Engineer: What surface does this antibody Fv cover on its target, an ErfK/YbiS/YcfS/YnhG family protein from Clostridium?

The target sequence is MSLTKEFLCSTGVNGKETPKGTFTVQNKGDWFYTDKYDQGGKYWVGFKGNYLFHSVPFDKEQKKIVDTTLGKPASHGCIRLKVDESKWVYDNVPIGSKVIVK

The starting Fv is VH: EVQLQQSGPELVKPGASVKISCKASGYNFLHSYINWVKQSHGKSLEWIGDILPQINFISYNQKFKARATLTVDKSSSTAYMELRSLTSEDSAVYYCVKDATRKGGKYDNDVWGTGTTVTVSS VL: DIVMTQSPASLAVSLGQRATISCRASKSVLYNGDNLLHWYQQKPGQPPKLLIYLASKLFSGVPVRFSGSGSGTDFTLNIHPVEEEDVATYYCQHDYEPPETFGSGTKLEIK

The two are predicted to dock like this:
Amino acid sequence: MSLTKEFLCSTGVNGKETPKGTFTVQNKGDWFYTDKYDQGGKYWVGFKGNYLFHSVPFDKEQKKIVDTTLGKPASHGCIRLKVDESKWVYDNVPIGSKVIVK
Amino acid sequence: EVQLQQSGPELVKPGASVKISCKASGYNFLHSYINWVKQSHGKSLEWIGDILPQINFISYNQKFKARATLTVDKSSSTAYMELRSLTSEDSAVYYCVKDATRKGGKYDNDVWGTGTTVTVSS
Amino acid sequence: DIVMTQSPASLAVSLGQRATISCRASKSVLYNGDNLLHWYQQKPGQPPKLLIYLASKLFSGVPVRFSGSGSGTDFTLNIHPVEEEDVATYYCQHDYEPPETFGSGTKLEIK
Repeated sequence: MSLTKEFLCSTGVNGKETPKGTFTVQNKGDWFYTDKYDQGGKYWVGFKGNYLFHSVPFDKEQKKIVDTTLGKPASHGCIRLKVDESKWVYDNVPIGSKVIVK
Repeated sequence: EVQLQQSGPELVKPGASVKISCKASGYNFLHSYINWVKQSHGKSLEWIGDILPQINFISYNQKFKARATLTVDKSSSTAYMELRSLTSEDSAVYYCVKDATRKGGKYDNDVWGTGTTVTVSS
Repeated sequence: DIVMTQSPASLAVSLGQRATISCRASKSVLYNGDNLLHWYQQKPGQPPKLLIYLASKLFSGVPVRFSGSGSGTDFTLNIHPVEEEDVATYYCQHDYEPPETFGSGTKLEIK
């Protein structure tokens, strides 16, 4: 098995950690927003319930990034990527692909 | 004005299922989580789960996961909670709850539905 | 699951005096400088109403005689002066991690 791409990401923090284990890509979408946090994510890819890969968070209008933190735990359990890398995952990782979170 | 109107009381037998509706108005239904909360008479509140209608993100309390199903109908702005294999311990008031909204760093209030009384009797 | 322990289970207070309600979480609910701990008031036949969010912040329209304090695992709701309309059951609740859980409630009565 050879490496295709390697991306820097952020996962969940204390109490909201991204679940560990082996999962499967279940669904995808180009955008979501929630008023609970007044933010959304682009190019999301779901792998366990409401846990996703998605872009760094954007404002409601999809114009401004509201948190650019990557490379350390910063999310509420989701896995954050740079916008273009989130789009790559969205475009190239099919539903049914194995997801291993360690 | 944000409102969550729930379906009327249910009288059911053990082993049956119930499906409670929660019709939302006064806000963008797709952007807020709807939570479901159980309150048994004289007992504390229990969170059943939540759903984000926009993309059907669903979380369940593990206690209810085997028997509960949360769904939405986006076209009617209605959320549903189905609870299966009912026992007398499921007799309670069930609330749908819209999460508080964050605006400019301040919380807006959560909104509680009118409540649905479920009575499980033989 | 985080267990929320409230005390006392019931409390009788004279009008004009102070009511103090305690809530202890089995695990810290502090997240990024915010205590994800909230207080609700519930009168009979009604759904709960938010009083205090993030441990100490007063929700809009709630009288200033309600106050919240504490951090991490130990939290307090104070009502001073107690008025007749404050007869209700009070719950603490966290939304730190699923499942969100509530305390068992404290029933406030007037002596």

Analyst: It covers strands bearing F32, W44 and L52, plus neighboring polar loops that include K16, D35, K36 and N50. HC and LC mark the binder's heavy and light chains, each numbered sequentially, and unprefixed residues are the target's. All structures and binding effects here are model predictions, not experimental results.

Engineer: What does HC I58P do in CDR-H2?

Analyst: The isoleucine only grazes N50. With proline, predicted affinity rises, and this variant becomes the parent. HC P58 merely brushes G49, but the pose shifts: HC D50 gains a hydrogen bond to N50 and HC Q54 one to the W31 backbone, while HC F57 leaves N50. Proline probably acts indirectly, by constraining the loop.

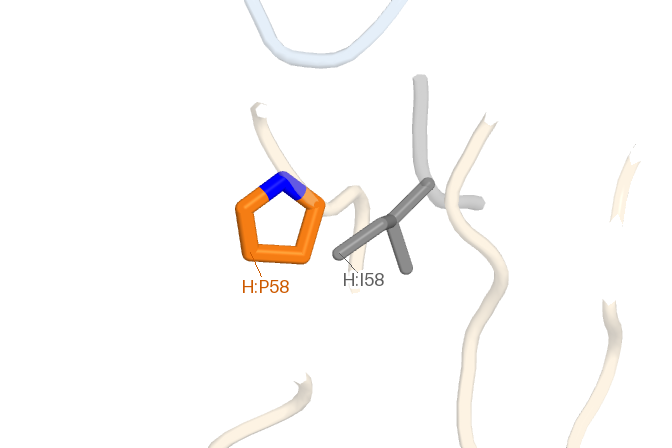
HC I58P has no target residue close enough to draw; close-ups show old side chains in gray, new ones in orange and target residues in blue. The close-ups each come from a single predicted structure, whose polar contacts are dashed; only those that persist from model to model count as bonds in the text.

Engineer: And HC I55L?

Analyst: The isoleucine lies against F32, W44 and L52, its backbone bonded to N27. Predicted affinity falls, so the parent stays. Leucine keeps those contacts, which suggests that this hydrophobic patch is sensitive to where the side chain branches.

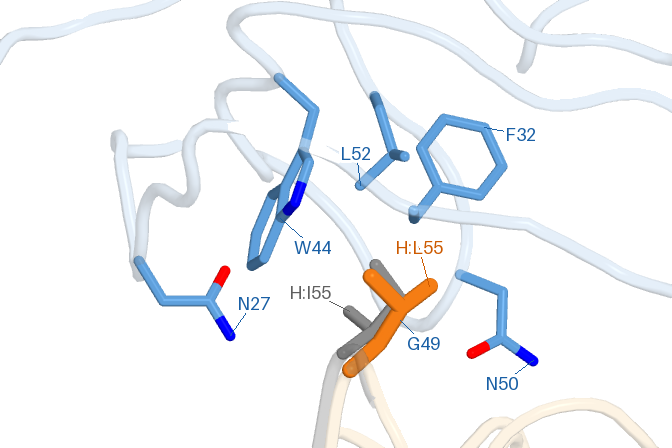
HC I55L is shown with N27, F32, W44 and L52.

Engineer: What about HC S59R?

Analyst: The serine hydrogen-bonds to the N50 backbone. Arginine makes predicted affinity fall and is dropped. It rests against N50 without that bond, and its positive charge may be unwelcome near K48.

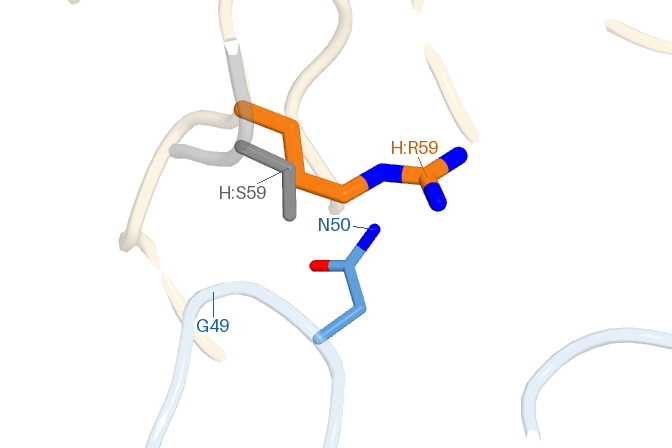
HC S59R appears beside G49 and N50.

Engineer: How does LC Y96F fare?

Analyst: The tyrosine covers G15, and its backbone bonds to K16. Predicted affinity holds steady, as does the parent. Phenylalanine preserves both interactions, so the hydroxyl seems dispensable.

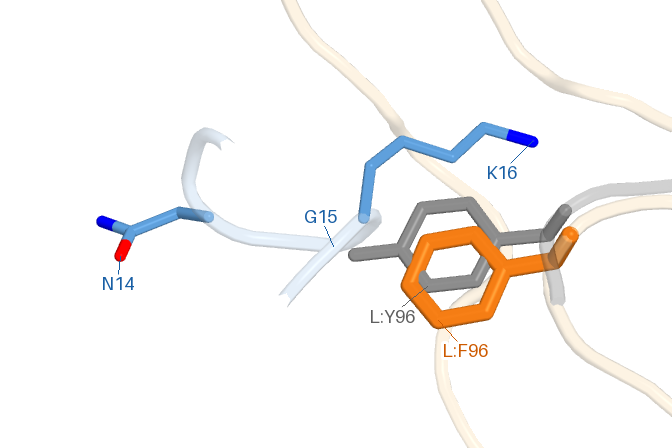
LC Y96F is drawn with N14, G15 and K16.

Engineer: Suppose HC I55M comes with HC G104E?

Analyst: HC I55 occupies the hydrophobic patch, and HC G104 skims D38. Predicted affinity falls, and neither is kept. Methionine retains the patch contacts, glutamate finds no stable partner, and HC R102 loses its backbone bond to D35. Either a poorer fit or an acid near D38 could be responsible.

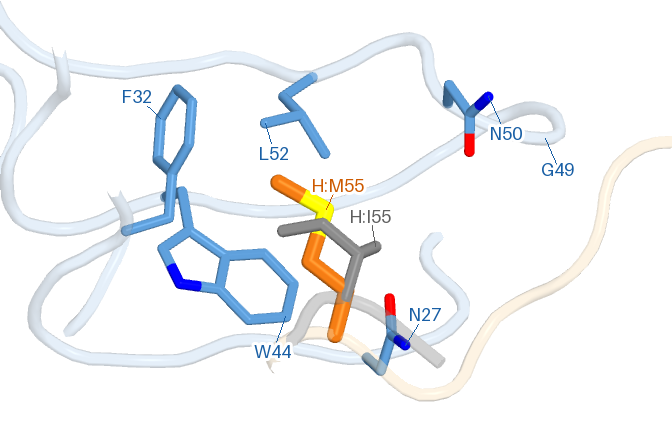
HC I55M is shown with N27, F32, W44 and L52.

Engineer: What happens with HC F57N and LC L30I?

Analyst: The phenylalanine leans on Q26 and G49, while the leucine has no lasting target contact. Predicted affinity rises, and both enter the parent. HC N57 adds hydrogen bonds to Q26, N27 and the G49 backbone, whereas LC I30 stays off the target. An amide plausibly suits these polar neighbors better than a ring, though neither substitution is tested alone.

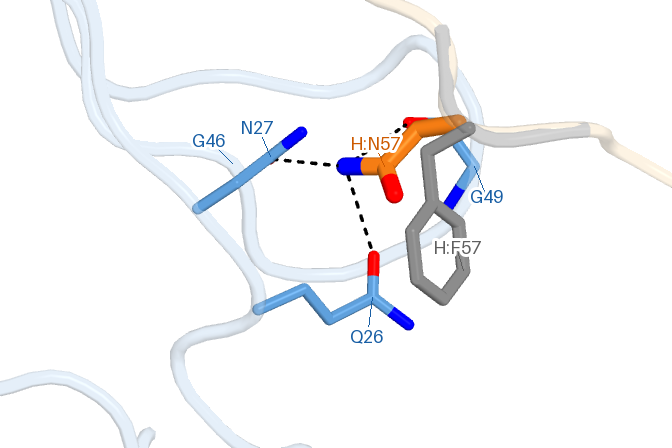
HC F57N appears with Q26, N27 and G49.

Engineer: And HC L30I with HC K98N?

Analyst: The original residues lightly touch Y33 and D35, respectively. The pair is discarded because predicted affinity falls. Both contacts fade, and HC H31 loses its backbone bond to T34. Removing a positive charge near D35 may contribute.

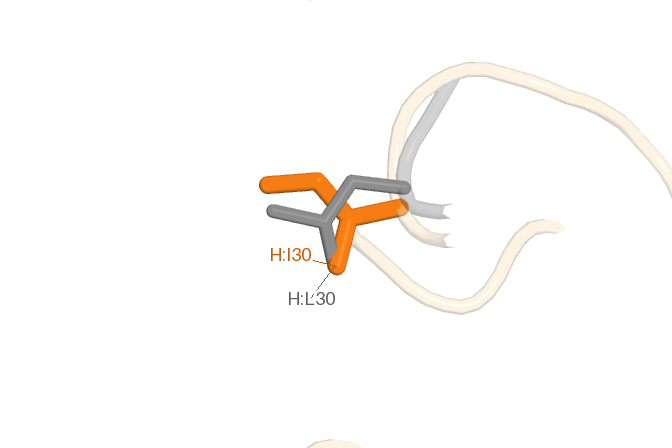
HC L30I is shown with no target residue in drawing range.

Engineer: What comes of HC D50Y plus HC T101I?

Analyst: The aspartate hydrogen-bonds to N50, and the threonine sits against D35. Predicted affinity barely moves, leaving the parent in place. HC Y50 contacts N50 and makes a backbone hydrogen bond with it, HC I101 still meets D35, and HC K98 gains a salt bridge to D35. Gains and losses may cancel.

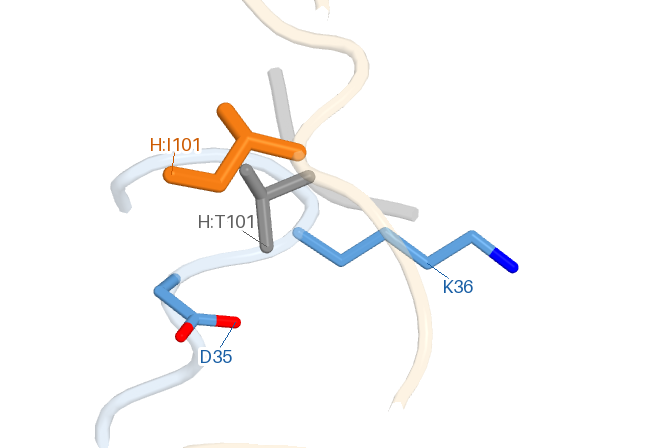
HC T101I is drawn beside D35 and K36.

Engineer: How about HC N56D and LC Y31F?

Analyst: The asparagine brushes N27, while the tyrosine contacts V13, K16 and H76 and hydrogen-bonds to H76. Predicted affinity is essentially unchanged, and neither is adopted. HC D56 remains peripheral. LC F31 keeps the ring contacts without the bond, hinting that the ring matters more than its hydroxyl.

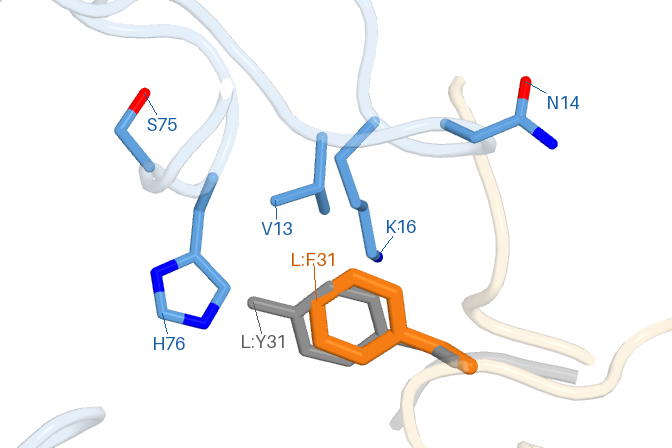
LC Y31F is shown with V13, K16 and H76.

Engineer: What does HC G104K do?

Analyst: The glycine is only marginally in contact with D38. Predicted affinity stays level, so glycine remains. Lysine could in principle pair with that aspartate, but it forms no persistent contact.

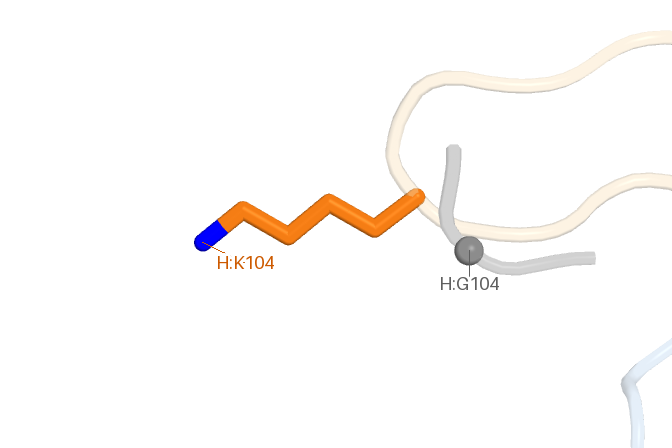
HC G104K has no target residue near enough to draw.

Engineer: And HC A100G, in the same loop?

Analyst: The alanine just reaches K36. Without its methyl group, predicted affinity rises, giving a new parent. Glycine's own contact stays faint, but HC K98 forms a salt bridge with D35, HC T101 trades packing against D35 for a bond to its backbone, and HC Y33 meets T34. Added backbone freedom may let the neighbors settle better.

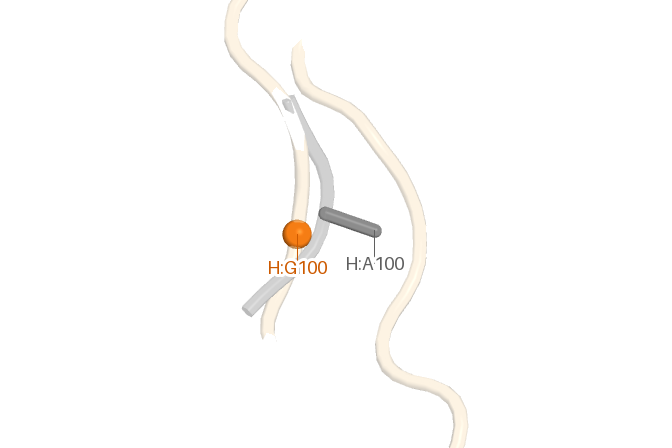
HC A100G is shown with no target residue in drawing range.

Engineer: What about HC L30M with HC Y33F?

Analyst: The leucine grazes the target's Y33, and the binder's tyrosine lies against T34, K36 and N50. There is no appreciable change in predicted affinity, and the parent stands. Both replacements keep those contacts, so this hydroxyl also looks optional.

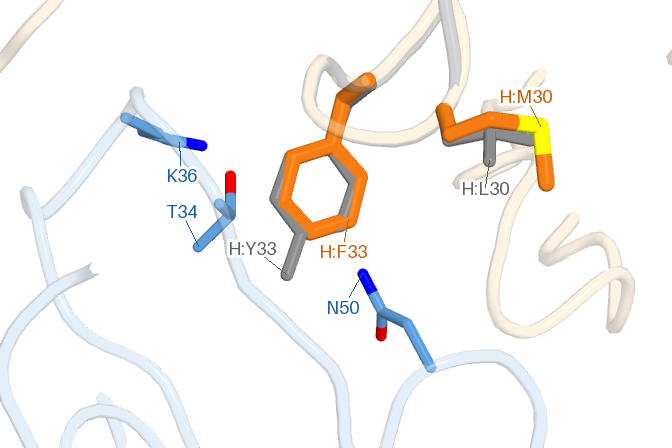
HC Y33F and HC L30M appear with T34, K36 and N50.

Engineer: How do HC S59G and LC Y96D fare together?

Analyst: The serine bonds to the N50 backbone, and the tyrosine covers G15. Predicted affinity falls, so both are set aside. HC G59 only skims G49, while LC D96 makes a backbone bond to K16 but leaves G15 uncovered. Losing the serine's bond, the ring or both could explain it.

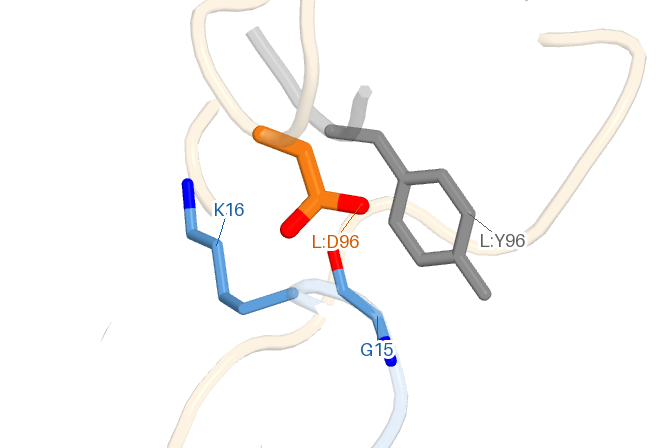
LC Y96D is drawn with G15 and K16.

Engineer: And LC L37M?

Analyst: The leucine has no consistent target contact. Predicted affinity is about the same, and the parent is retained. Methionine doesn't engage the target either, which probably explains the indifference.

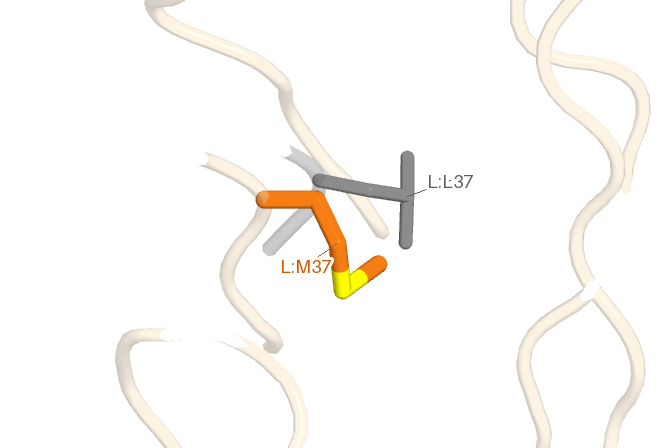
LC L37M has no target residue close enough to show.

Engineer: What happens when HC Q54H, HC S59E, LC L36D and LC P99E are combined?

Analyst: The glutamine touches F32 and bonds to the W31 and Y33 backbones, and the serine bonds to the N50 backbone. The leucine brushes K16, while the proline makes no regular contact. Predicted affinity rises, and all four join the parent.

HC H54 preserves the glutamine's interactions and adds packing against W31. HC E59 exchanges the serine's bond for a salt bridge to K48, LC D36 pairs with K16, and LC E99 stays off the target. Charge complementarity is a likely contributor and fits the arginine result at HC 59, but no single substitution can take the credit.

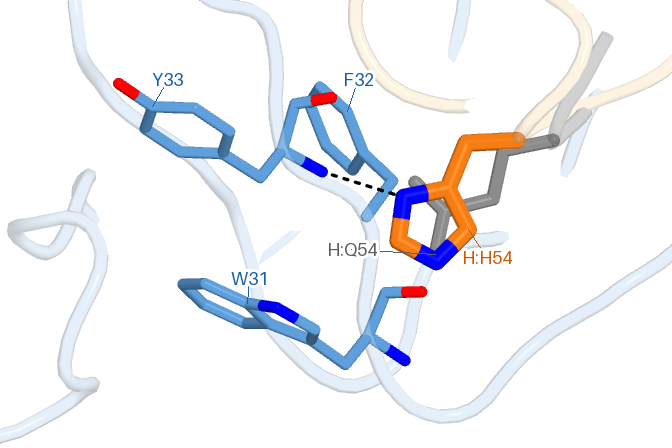
HC Q54H is shown with W31, F32 and Y33.

Engineer: What does HC I55F do?

Analyst: The isoleucine still nestles against F32, W44 and L52. Predicted affinity falls sharply, so isoleucine stays. Phenylalanine reaches the same residues, but HC Y33 and HC L52 lose T34, and HC H54 loses its packing against W31. The bulky ring probably pushes its neighbors out of position.

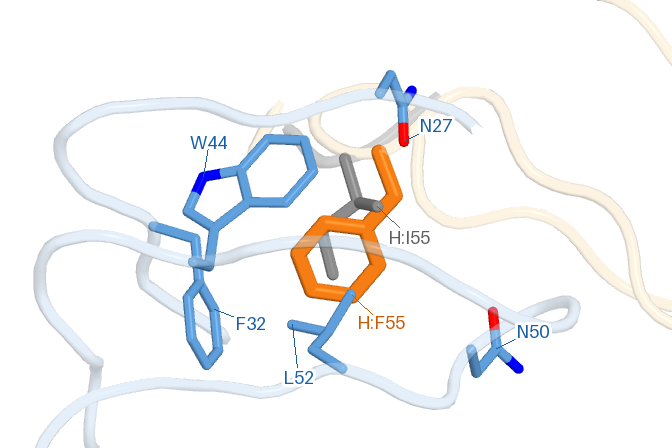
HC I55F appears with N27, F32, W44 and L52.

Engineer: Which design comes out best overall?

Analyst: The one carrying HC Q54H, HC F57N, HC I58P, HC S59E, HC A100G, LC L30I, LC L36D and LC P99E. Its predicted affinity is far above the starting design's, and its interface is modelled with confidence.

Its sequence is VH: EVQLQQSGPELVKPGASVKISCKASGYNFLHSYINWVKQSHGKSLEWIGDILPHINNPEYNQKFKARATLTVDKSSSTAYMELRSLTSEDSAVYYCVKDGTRKGGKYDNDVWGTGTTVTVSS VL: DIVMTQSPASLAVSLGQRATISCRASKSVIYNGDNDLHWYQQKPGQPPKLLIYLASKLFSGVPVRFSGSGSGTDFTLNIHPVEEEDVATYYCQHDYEPEETFGSGTKLEIK

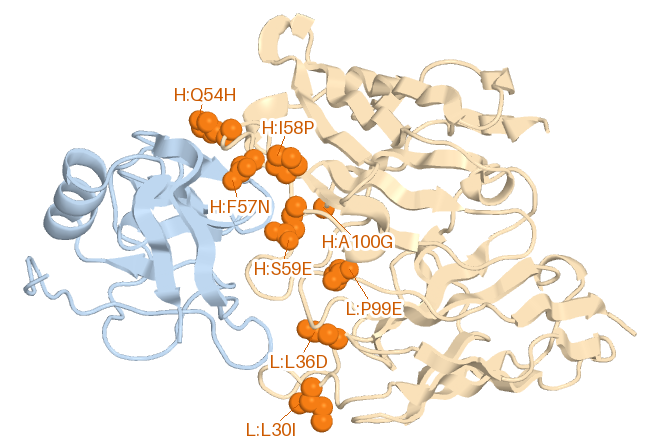
The final complex shows the target in pale blue, the binder in pale orange and side chains that differ from the start as orange spheres.

Engineer: So what does this target want from a binder?

Analyst: The predictions favor isoleucine at HC 55 against F32, W44 and L52. Around it, they favor hydrogen-bonding side chains at HC 54 and HC 57, with proline at HC 58. Glycine at HC 100 suits CDR-H3, which joins CDR-H1 in gripping the loop around D35.

The favored design also matches charges: HC E59 with K48, LC D36 with K16, HC D99 with K36 and HC K103 with D38. Aromatic rings serve at HC 33, LC 31 and LC 96, apparently without needing their hydroxyls.

The predictions argue against leucine or especially phenylalanine at HC 55, and against arginine at HC 59. Methionine at HC 55, glutamate at HC 104, isoleucine at HC 30, asparagine at HC 98, glycine at HC 59 and aspartate at LC 96 also warrant caution, though each is seen only alongside another substitution.